Fitting a minibinder to the loops of an NADPH-dependent FMN reductase

The site on this NADPH-dependent FMN reductase poses a mixed chemical problem. Built mostly of loops, it sets oily aromatic rings beside charged side chains and exposed backbone. A binder has to cover the rings without stranding polar groups that water would otherwise satisfy.

Target sequence: MKIGIIIHSHSGNTLSVAQKIKDRLAAAGHSVNLEQVTAVNGDPKEARNVQLKDIPDTSKYDLLIFGAPVWAFSLSPVMKLYLSQLPSMQGKKIGCFVTQQLRFRFMGGNNAISQMKKACQSKGGSIYETGIVNWSHKQREARIEEVVQKLGEV

Starting binder, 63 residues: QKRRLKALRNIKKGMKKLSKEEKKEALEQLKNAFDNRREDVSSEYIMEHKDEFLKMAEEVVKQ

Folding the sequences together gives this model.
């Protein structure tokens, strides 16, 4: 099937997780593209004045995986804006993940993943799996592998 | 934009469920994030309410 992994990544954390998901899905025989959403100004301090630069097209994918960091205890404003301007996701399977630097999911991760799910569902997308990666956890690598395995089971 | 912070309420609720050791860790992580202006807290609104977040976290640790 045609799979698109579409992420916003500022520090590289989200990108590294996305690459692992891509590698797993490609090893399973899927056609997988990894694309990035970018903003004209990528500075977290300017999050309320987001203007998108690279805007990946979702129309060619049967399954989409969205990934983004937690910014200001919520979903990245770049990813939030990107999702808001997408066309219908009716008939598409959707995976979601977020990365956060703080250890505890209640410090943004839970809110961010909920926001991402709702944005996709409001456009008719069907959520098959979600994940939260806590970057500052000592067992980060095991956590990443768990999320990669879950999102890679399509 | 609400003047009350959903993030403040959610973090308080989450911290209250932590062990004493974990509460201290959560407080230190918040202090570090604010001191270094990490993306977790790096918005004008969140930074303007830094003292509210830290005071709340300190109060929860004392419980």
């Amino acid at each position: 099937m045609k799979i698109g992994i579409i992420i916003h990544s500022h520090s590289g954390n989200t990108l590294s997780v996305a690459q692992k998901i891509k590698d797993r899905l490609a090893a399973a025989g899927h056609s997988v593209n990894l694309e990035q959403v970018t903003a004209v100004n990528g500075d977290p301090k300017e999050a309320r004045n987001v203007q998108l630069k690279d805007i990946p097209d979702t129309s060619k994918y049967d399954l989409l995986i969205f990934g983004a960091p937690v910014w200001a205890f919520s979903l990245s404003p770049v990813m939030k804006l990107y999702l808001s301007q997408l066309p219908s996701m009716q008939g598409k399977k959707i995976g979601c993940f977020v990365t956060q630097q703080l250890r505890f999911r209640f410090m943004g991760g839970n809110n961010a993943i909920s926001q991402m799910k709702k944005a996709c569902q409001s456009k008719g997308g069907s959520i098959y799996e979600t994940g939260i990666v806590n970057w500052s956890h000592k067992q980060r690598e095991a956590r990443i592998e768990e999320v990669v395995q879950k999102l890679g089971e399509v | 934009q609400k003047r009350r912070l959903k993030a403040l309420r959610n973090i308080k609720k989450g911290m209250k469920k932590l062990s004493k050791e974990e509460k201290k860790e959560a407080l230190e992580q918040l202090k570090n994030a604010f001191d270094n202006r990490r993306e977790d807290v790096s918005s004008e609104y969140i930074m303007e309410h830094k003292d509210e977040f830290l005071k709340m976290a300190e109060e929860v640790v004392k419980q």

All structures and outcomes here are computed, with each effect coming from a comparison of modelled interfaces and none from measurement. Each variant is built on the current lead, the best design so far, and replaces it only if it does better. Residues belong to the binder unless labelled as the target's.

Suppose we introduce Arg38Tyr/Asp40Ala/Ser42Pro. Would that be an upgrade for binding? Prediction: No, a downgrade. Asp40 hydrogen-bonds to the backbone of target Gln101 and Leu102, which alanine's methyl group cannot do, and its backbone bond to target Phe73 also goes. Tyr38 loses arginine's hydrogen bond to target Gln101, while Pro42 settles against target Pro44. The missing bonds probably outweigh that new packing.

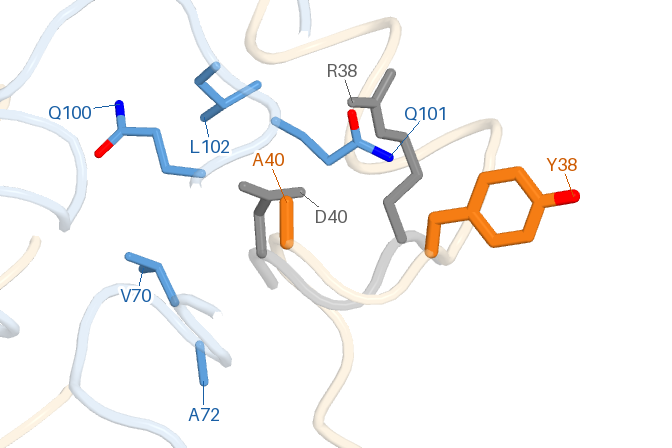
Asp40Ala and Arg38Tyr near target Ala72, Gln101 and Leu102, with old side chains gray, new ones orange and target residues blue. Each close-up shows one of several predicted models, with close polar atoms joined by dashes; the description keeps to bonds found in a majority of the models.

Is Gln1Ser/Lys12Arg/Arg37Gly a good idea or a bad one for binding? Prediction: Neither, as binding holds steady. Positions 1 and 12 have no lasting target contact before or after. Gly37 gives up arginine's packing on target Lys45, a meeting of two positive side chains that was probably worth little. The starting design remains the lead.

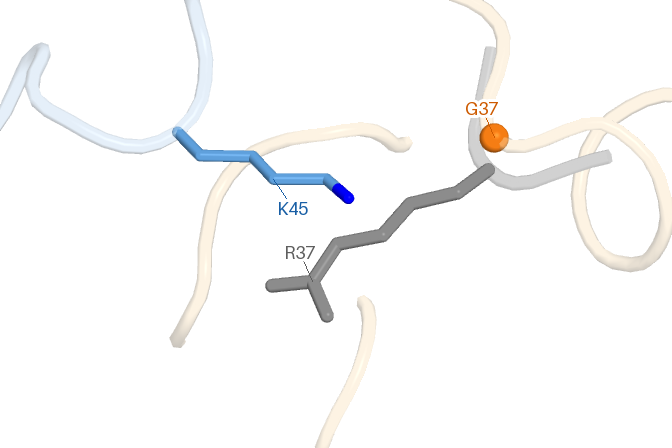
Arg37Gly beside target Lys45.

Is Glu25Phe/Ala26Met/Ser42Arg bad news for binding? Prediction: Yes, binding suffers. In helix 2, Phe25 still lies against target Arg103 but cannot keep glutamate's salt bridge, and the bridge from Glu22 disappears too. Met26 reaches beyond target Phe104 to Phe106 and Met107, though Met15 loses its contact with that Phe106. Arg42 gains a salt bridge to target Asp43. Leaving the target's Arg103 without its acidic partners is a plausible cost.

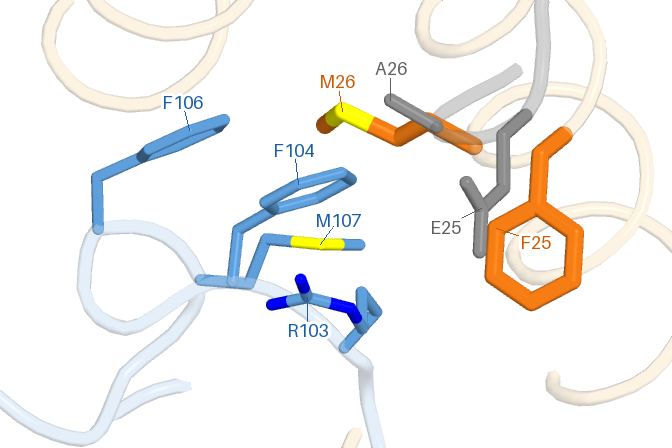
Ala26Met and Glu25Phe with target Arg103, Phe104, Phe106 and Met107.

Does Asn10Asp/Glu28Gln/Glu48Gly damage the interface? Prediction: No, it likely benefits binding, and this variant becomes the current lead. In helix 1, Asp10 grazes target Phe106 as asparagine did, and now Asn111 as well. Positions 28 and 48 stay clear of the target. Ile46 gains packing on target Ala72, but several other contacts fade, so the reason for the gain is unclear.

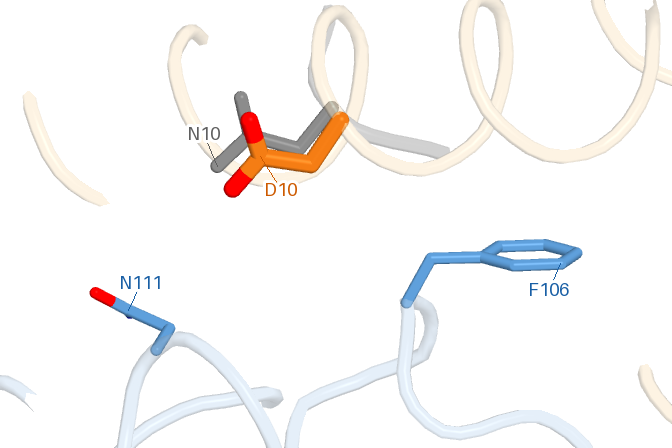
Asn10Asp near target Phe106 and Asn111.

Does binding survive Arg38Asp/Ile46Gln intact? Prediction: No, it weakens. Ile46, in helix 3, rests on target Ala72 and Phe73, whereas the polar Gln46 holds neither. Asp38 only brushes target Gln101, against which arginine packed. Taking hydrophobic cover from the target's Phe73 is a likely cause, though either change could contribute.

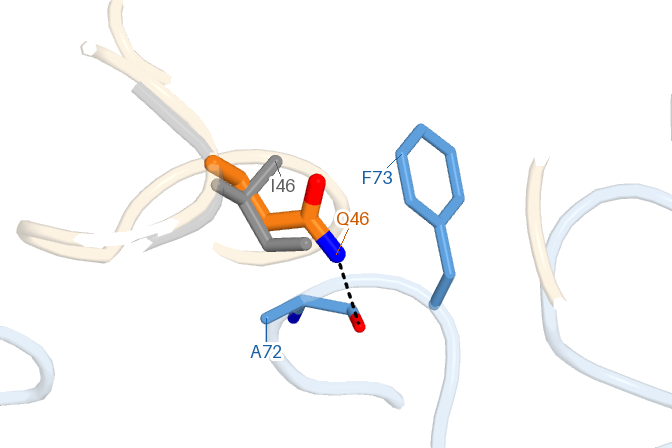
Ile46Gln beside target Ala72 and Phe73.

Suppose we swap in Glu39Gly/Ile46Phe/Phe53Asn. Would that be an upgrade? Prediction: No, a large downgrade. The loop residue Glu39 packs on target Pro44 and Trp71 and hydrogen-bonds to the latter; glycine offers only a backbone bond to target Ala72. Phe46 retains isoleucine's partners, but Asn53 loses phenylalanine's contact with target Phe73. Two aromatic rings on the target thus lose a partner together, which may explain the size of the drop.

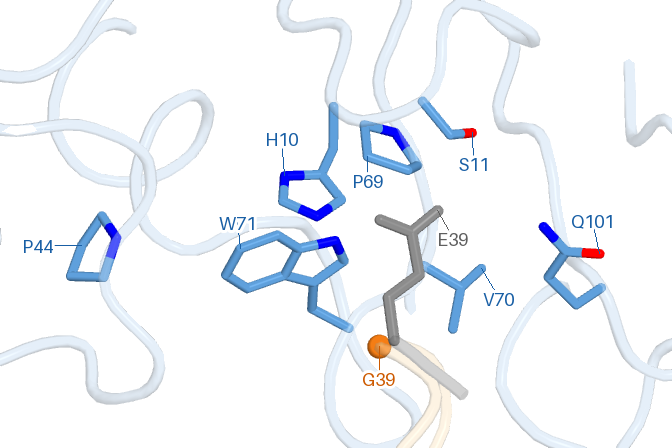
Glu39Gly among target His10, Ser11, Pro44 and Trp71.

Is Lys6Trp/Gln29Leu/Phe53Met a good or a bad idea? Prediction: A bad one, as binding drops sharply. Leu29 trades glutamine's hydrogen bond to the backbone of target Arg103 for packing on target Phe104. Trp6 merely skims target Asn111 and Gln115, where lysine packed on the former. Met53 still meets target Phe73, but without a ring of its own. This variant alone cannot show which change matters most.

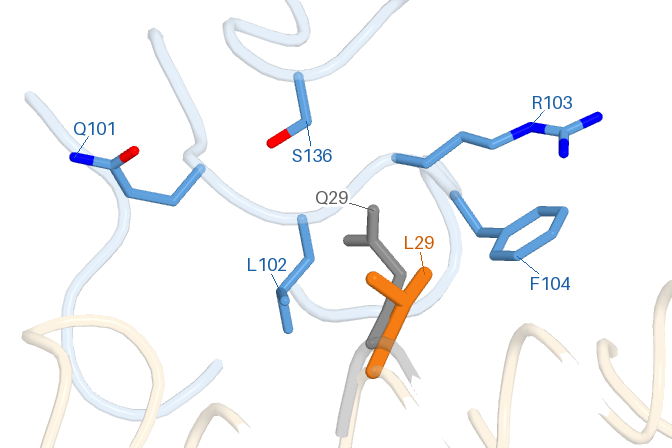
Gln29Leu near target Leu102, Arg103, Phe104 and Ser136.

Is Asp10Glu/Ile11Leu/Glu25Trp bad news for binding? Prediction: Yes, binding suffers badly. Ile11 spans target Phe73, Phe106 and Met107; leucine, branched differently, misses Phe73. Trp25 lies on target Arg103, but the salt bridges from positions 25 and 22 both vanish, as they did with Phe25. The longer Glu10 packs on target Phe106 and hydrogen-bonds to target Asn110, apparently too little compensation.

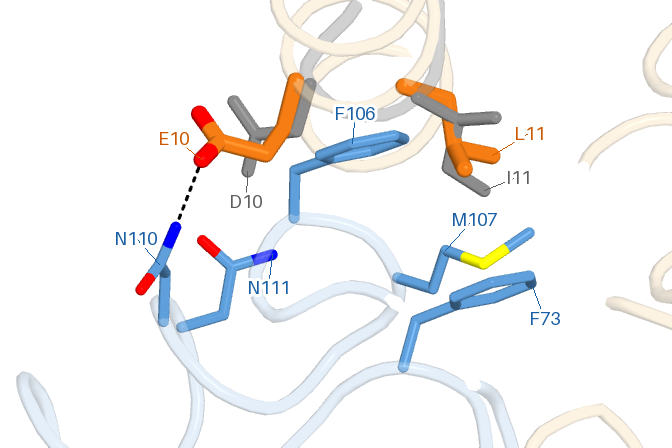
Ile11Leu and Asp10Glu with target Phe73, Phe106, Met107 and Asn110.

Would Lys24Ile/Arg38Leu harm the interface? Prediction: No, binding likely benefits, making this the current lead. Position 24 has no steady target contact, and Leu38 touches target Gln101 more lightly than arginine did. Nearby, Glu39 gains a backbone bond to target Ala72, and Asp40 bonds to the backbone of target Leu102. The loop may sit better, but those bonds also appear in losing variants, so they cannot be the whole explanation.

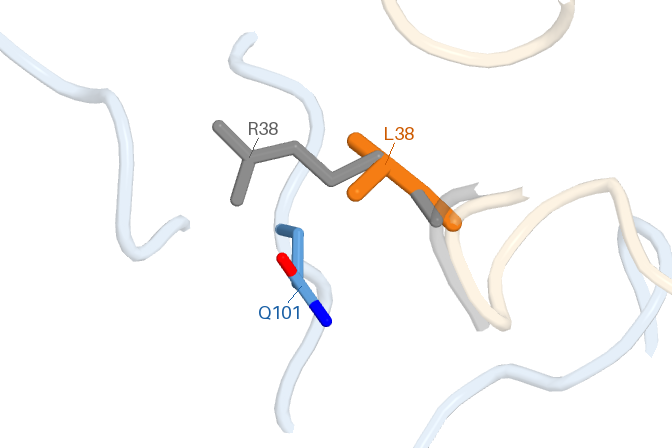
Arg38Leu beside target Gln101.

Does binding come through Glu39Lys/Glu44Asp/Phe53Leu intact? Prediction: No, it weakens. Lys39 packs on target Pro69 and Trp71 but loses glutamate's hydrogen bond to that tryptophan, whose ring NH needs an acceptor. The shorter Asp44 drops a salt bridge to target Arg48 while staying near the like charge of target Glu46. Leu53 hardly reaches target Phe73. Any of these losses could matter.

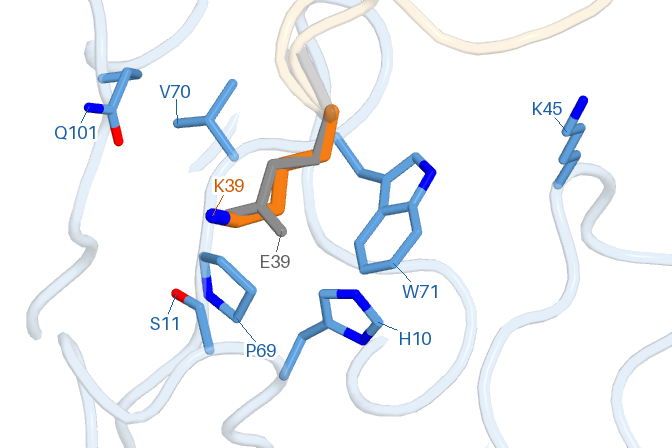
Glu39Lys among target His10, Ser11, Pro69 and Trp71.

Suppose we try Glu21Asp/Lys31Arg. Is that an upgrade? Prediction: No, more of a wash, and the lead stands. Both changes lie in helix 2 and preserve charge, and neither position holds a target contact before or after, so little effect is expected.

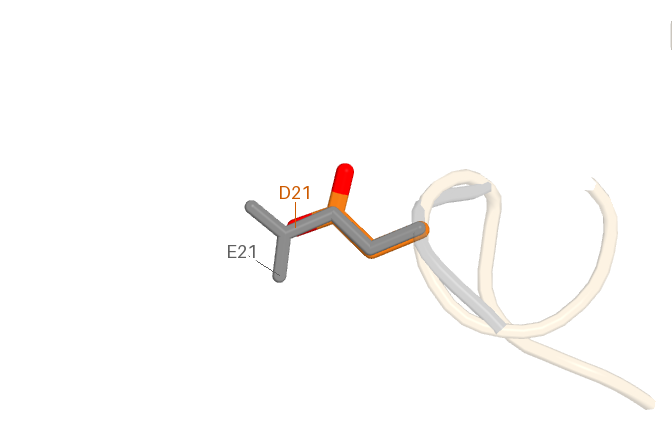
Glu21Asp, with no target residue close enough to draw.

What about Arg3Ala/Arg4Trp/Lys16Glu: good idea or bad? Prediction: Good, as affinity rises, and this becomes the current lead. None of these helix 1 positions touches the target steadily, with old or new side chains. Glu39 regains packing on target Pro44 while several bonds to backbone lapse, so contacts do not explain the gain. Shedding positive charge might suit a site bearing lysine and arginine, but that is conjecture.

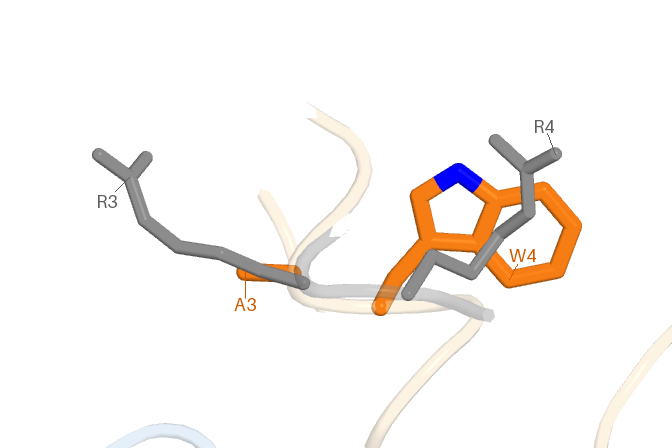
Arg3Ala and Arg4Trp, with no target residue near enough to show.

Is Met15Phe/Glu44Asp bad news for binding? Prediction: Yes, binding suffers. Phe15 keeps methionine's contact with target Phe106 and adds target Met107, but Leu30 loses its own hold on that methionine, suggesting that the rigid ring crowds the patch. Asp44 makes a backbone bond to target Lys45, which glutamate only grazed. Asp44 has now appeared in two losing variants, so it may share the blame.

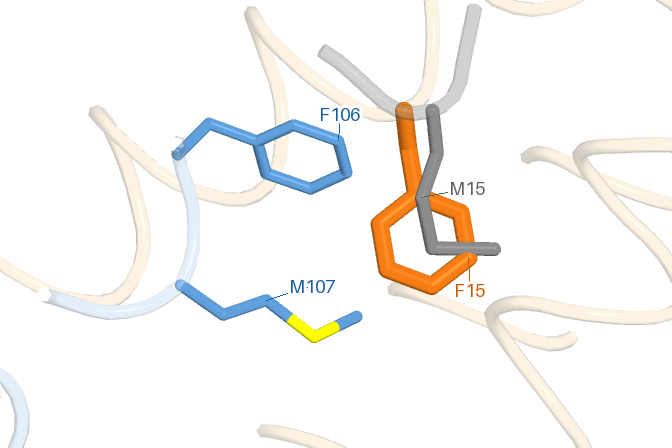
Met15Phe against target Phe106 and Met107.

Does Lys13Arg/Gln29Leu damage the interface? Prediction: No, binding likely holds, though the lead is unchanged. Position 13 stays out of contact. Leu29 gives up packing on target Leu102 and the bond to target Arg103's backbone, and lies on target Phe104 instead, apparently an even trade. This points to Lys6Trp or Phe53Met in the earlier sharp drop involving Leu29, although the lead was different then.

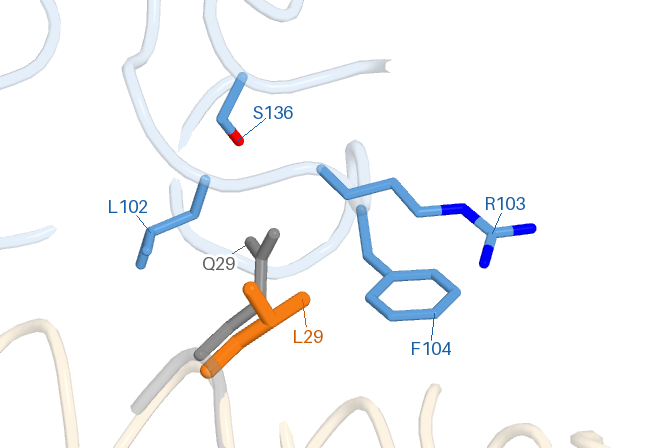
Gln29Leu with target Leu102, Arg103 and Phe104.

Does binding survive Leu30Asp/Ser43Met intact? Prediction: No, it weakens greatly. Leu30 packs on target Phe73 and Met107, while Ser43 only skirts target Pro44, Lys45 and Ala72. The variant cannot be placed reliably on the target, so its contacts are unknown. Forcing a carboxylate into an oily patch is the likelier cause, since burying an unpaired charge is expensive.

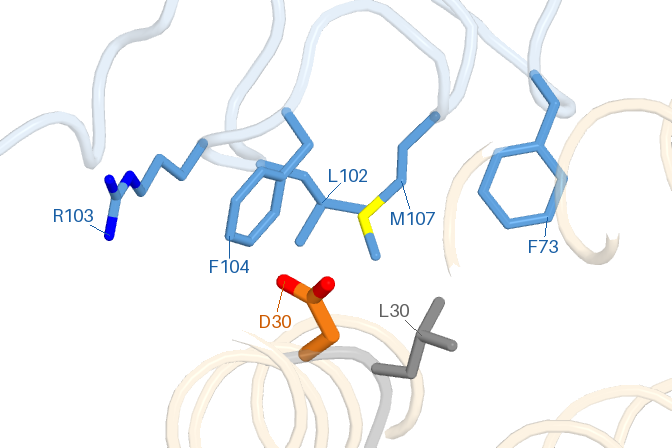
Leu30Asp near target Phe73 and Met107, with the variant laid onto the earlier design's pose.

Suppose we make Asp40Ser/Val41Ile/Ser43Asp. Would that be an upgrade? Prediction: No, a large downgrade. Ser40 keeps the backbone bonds to target Ala72 and Phe73, but loses aspartate's packing on target Gln101 and its side-chain bond to that residue's backbone; bonds from the binder's backbone appear instead. Ile41 meets target Phe73 as valine did, and Asp43 presses on target Ala72. Together with the alanine variant, this suggests that the carboxylate at position 40 matters, though neither isolates it.

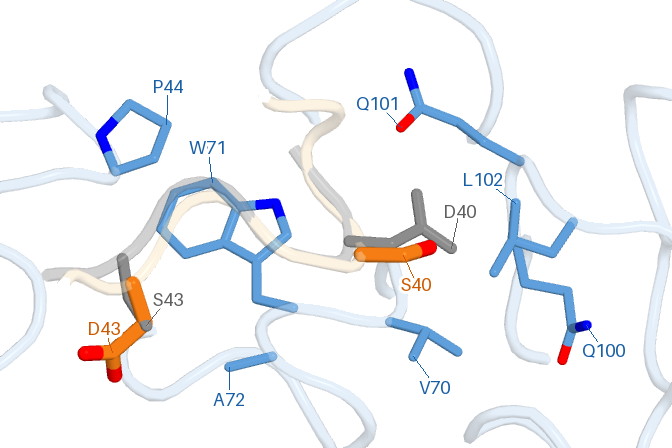
Asp40Ser and Ser43Asp near target Pro44, Ala72, Gln101 and Leu102.

The best design overall combines Asn10Asp/Glu28Gln/Glu48Gly, Lys24Ile/Arg38Leu and Arg3Ala/Arg4Trp/Lys16Glu. It is predicted to bind far better than the start, with a confidently modelled interface.

Final binder: QKAWLKALRDIKKGMEKLSKEEKIEALQQLKNAFDNRLEDVSSEYIMGHKDEFLKMAEEVVKQ

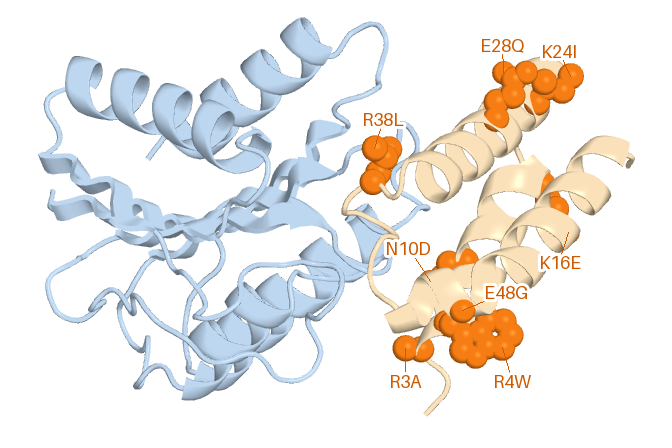
The final complex, with the target pale blue, the binder pale orange and side chains that differ from the start as orange spheres.

The predictions favor keeping a close-fitting hydrophobic surface. Ala7, Ile11, Leu30, Val41, Ile46 and Phe53 surround target Phe73, while Ile11, Met15, Leu18, Ala26 and Leu30 cover the patch formed by target Phe104, Phe106 and Met107. They also favor acids in particular places: Glu22 and Glu25 against target Arg103, Glu39 accepting hydrogen bonds from target Ser11 and Trp71, and Asp40 gripping the backbone at target Gln101. Position 29 appears to accept glutamine or leucine, and position 38 can do without arginine.

The models disfavor variants with polar or charged residues at 30, 46 or 53, extra bulk at 15 or 26, or no acid at 25, 39 or 40, although these changes always came in groups. The predicted gains come from changing the rim and outer surface while leaving the central side chains in place.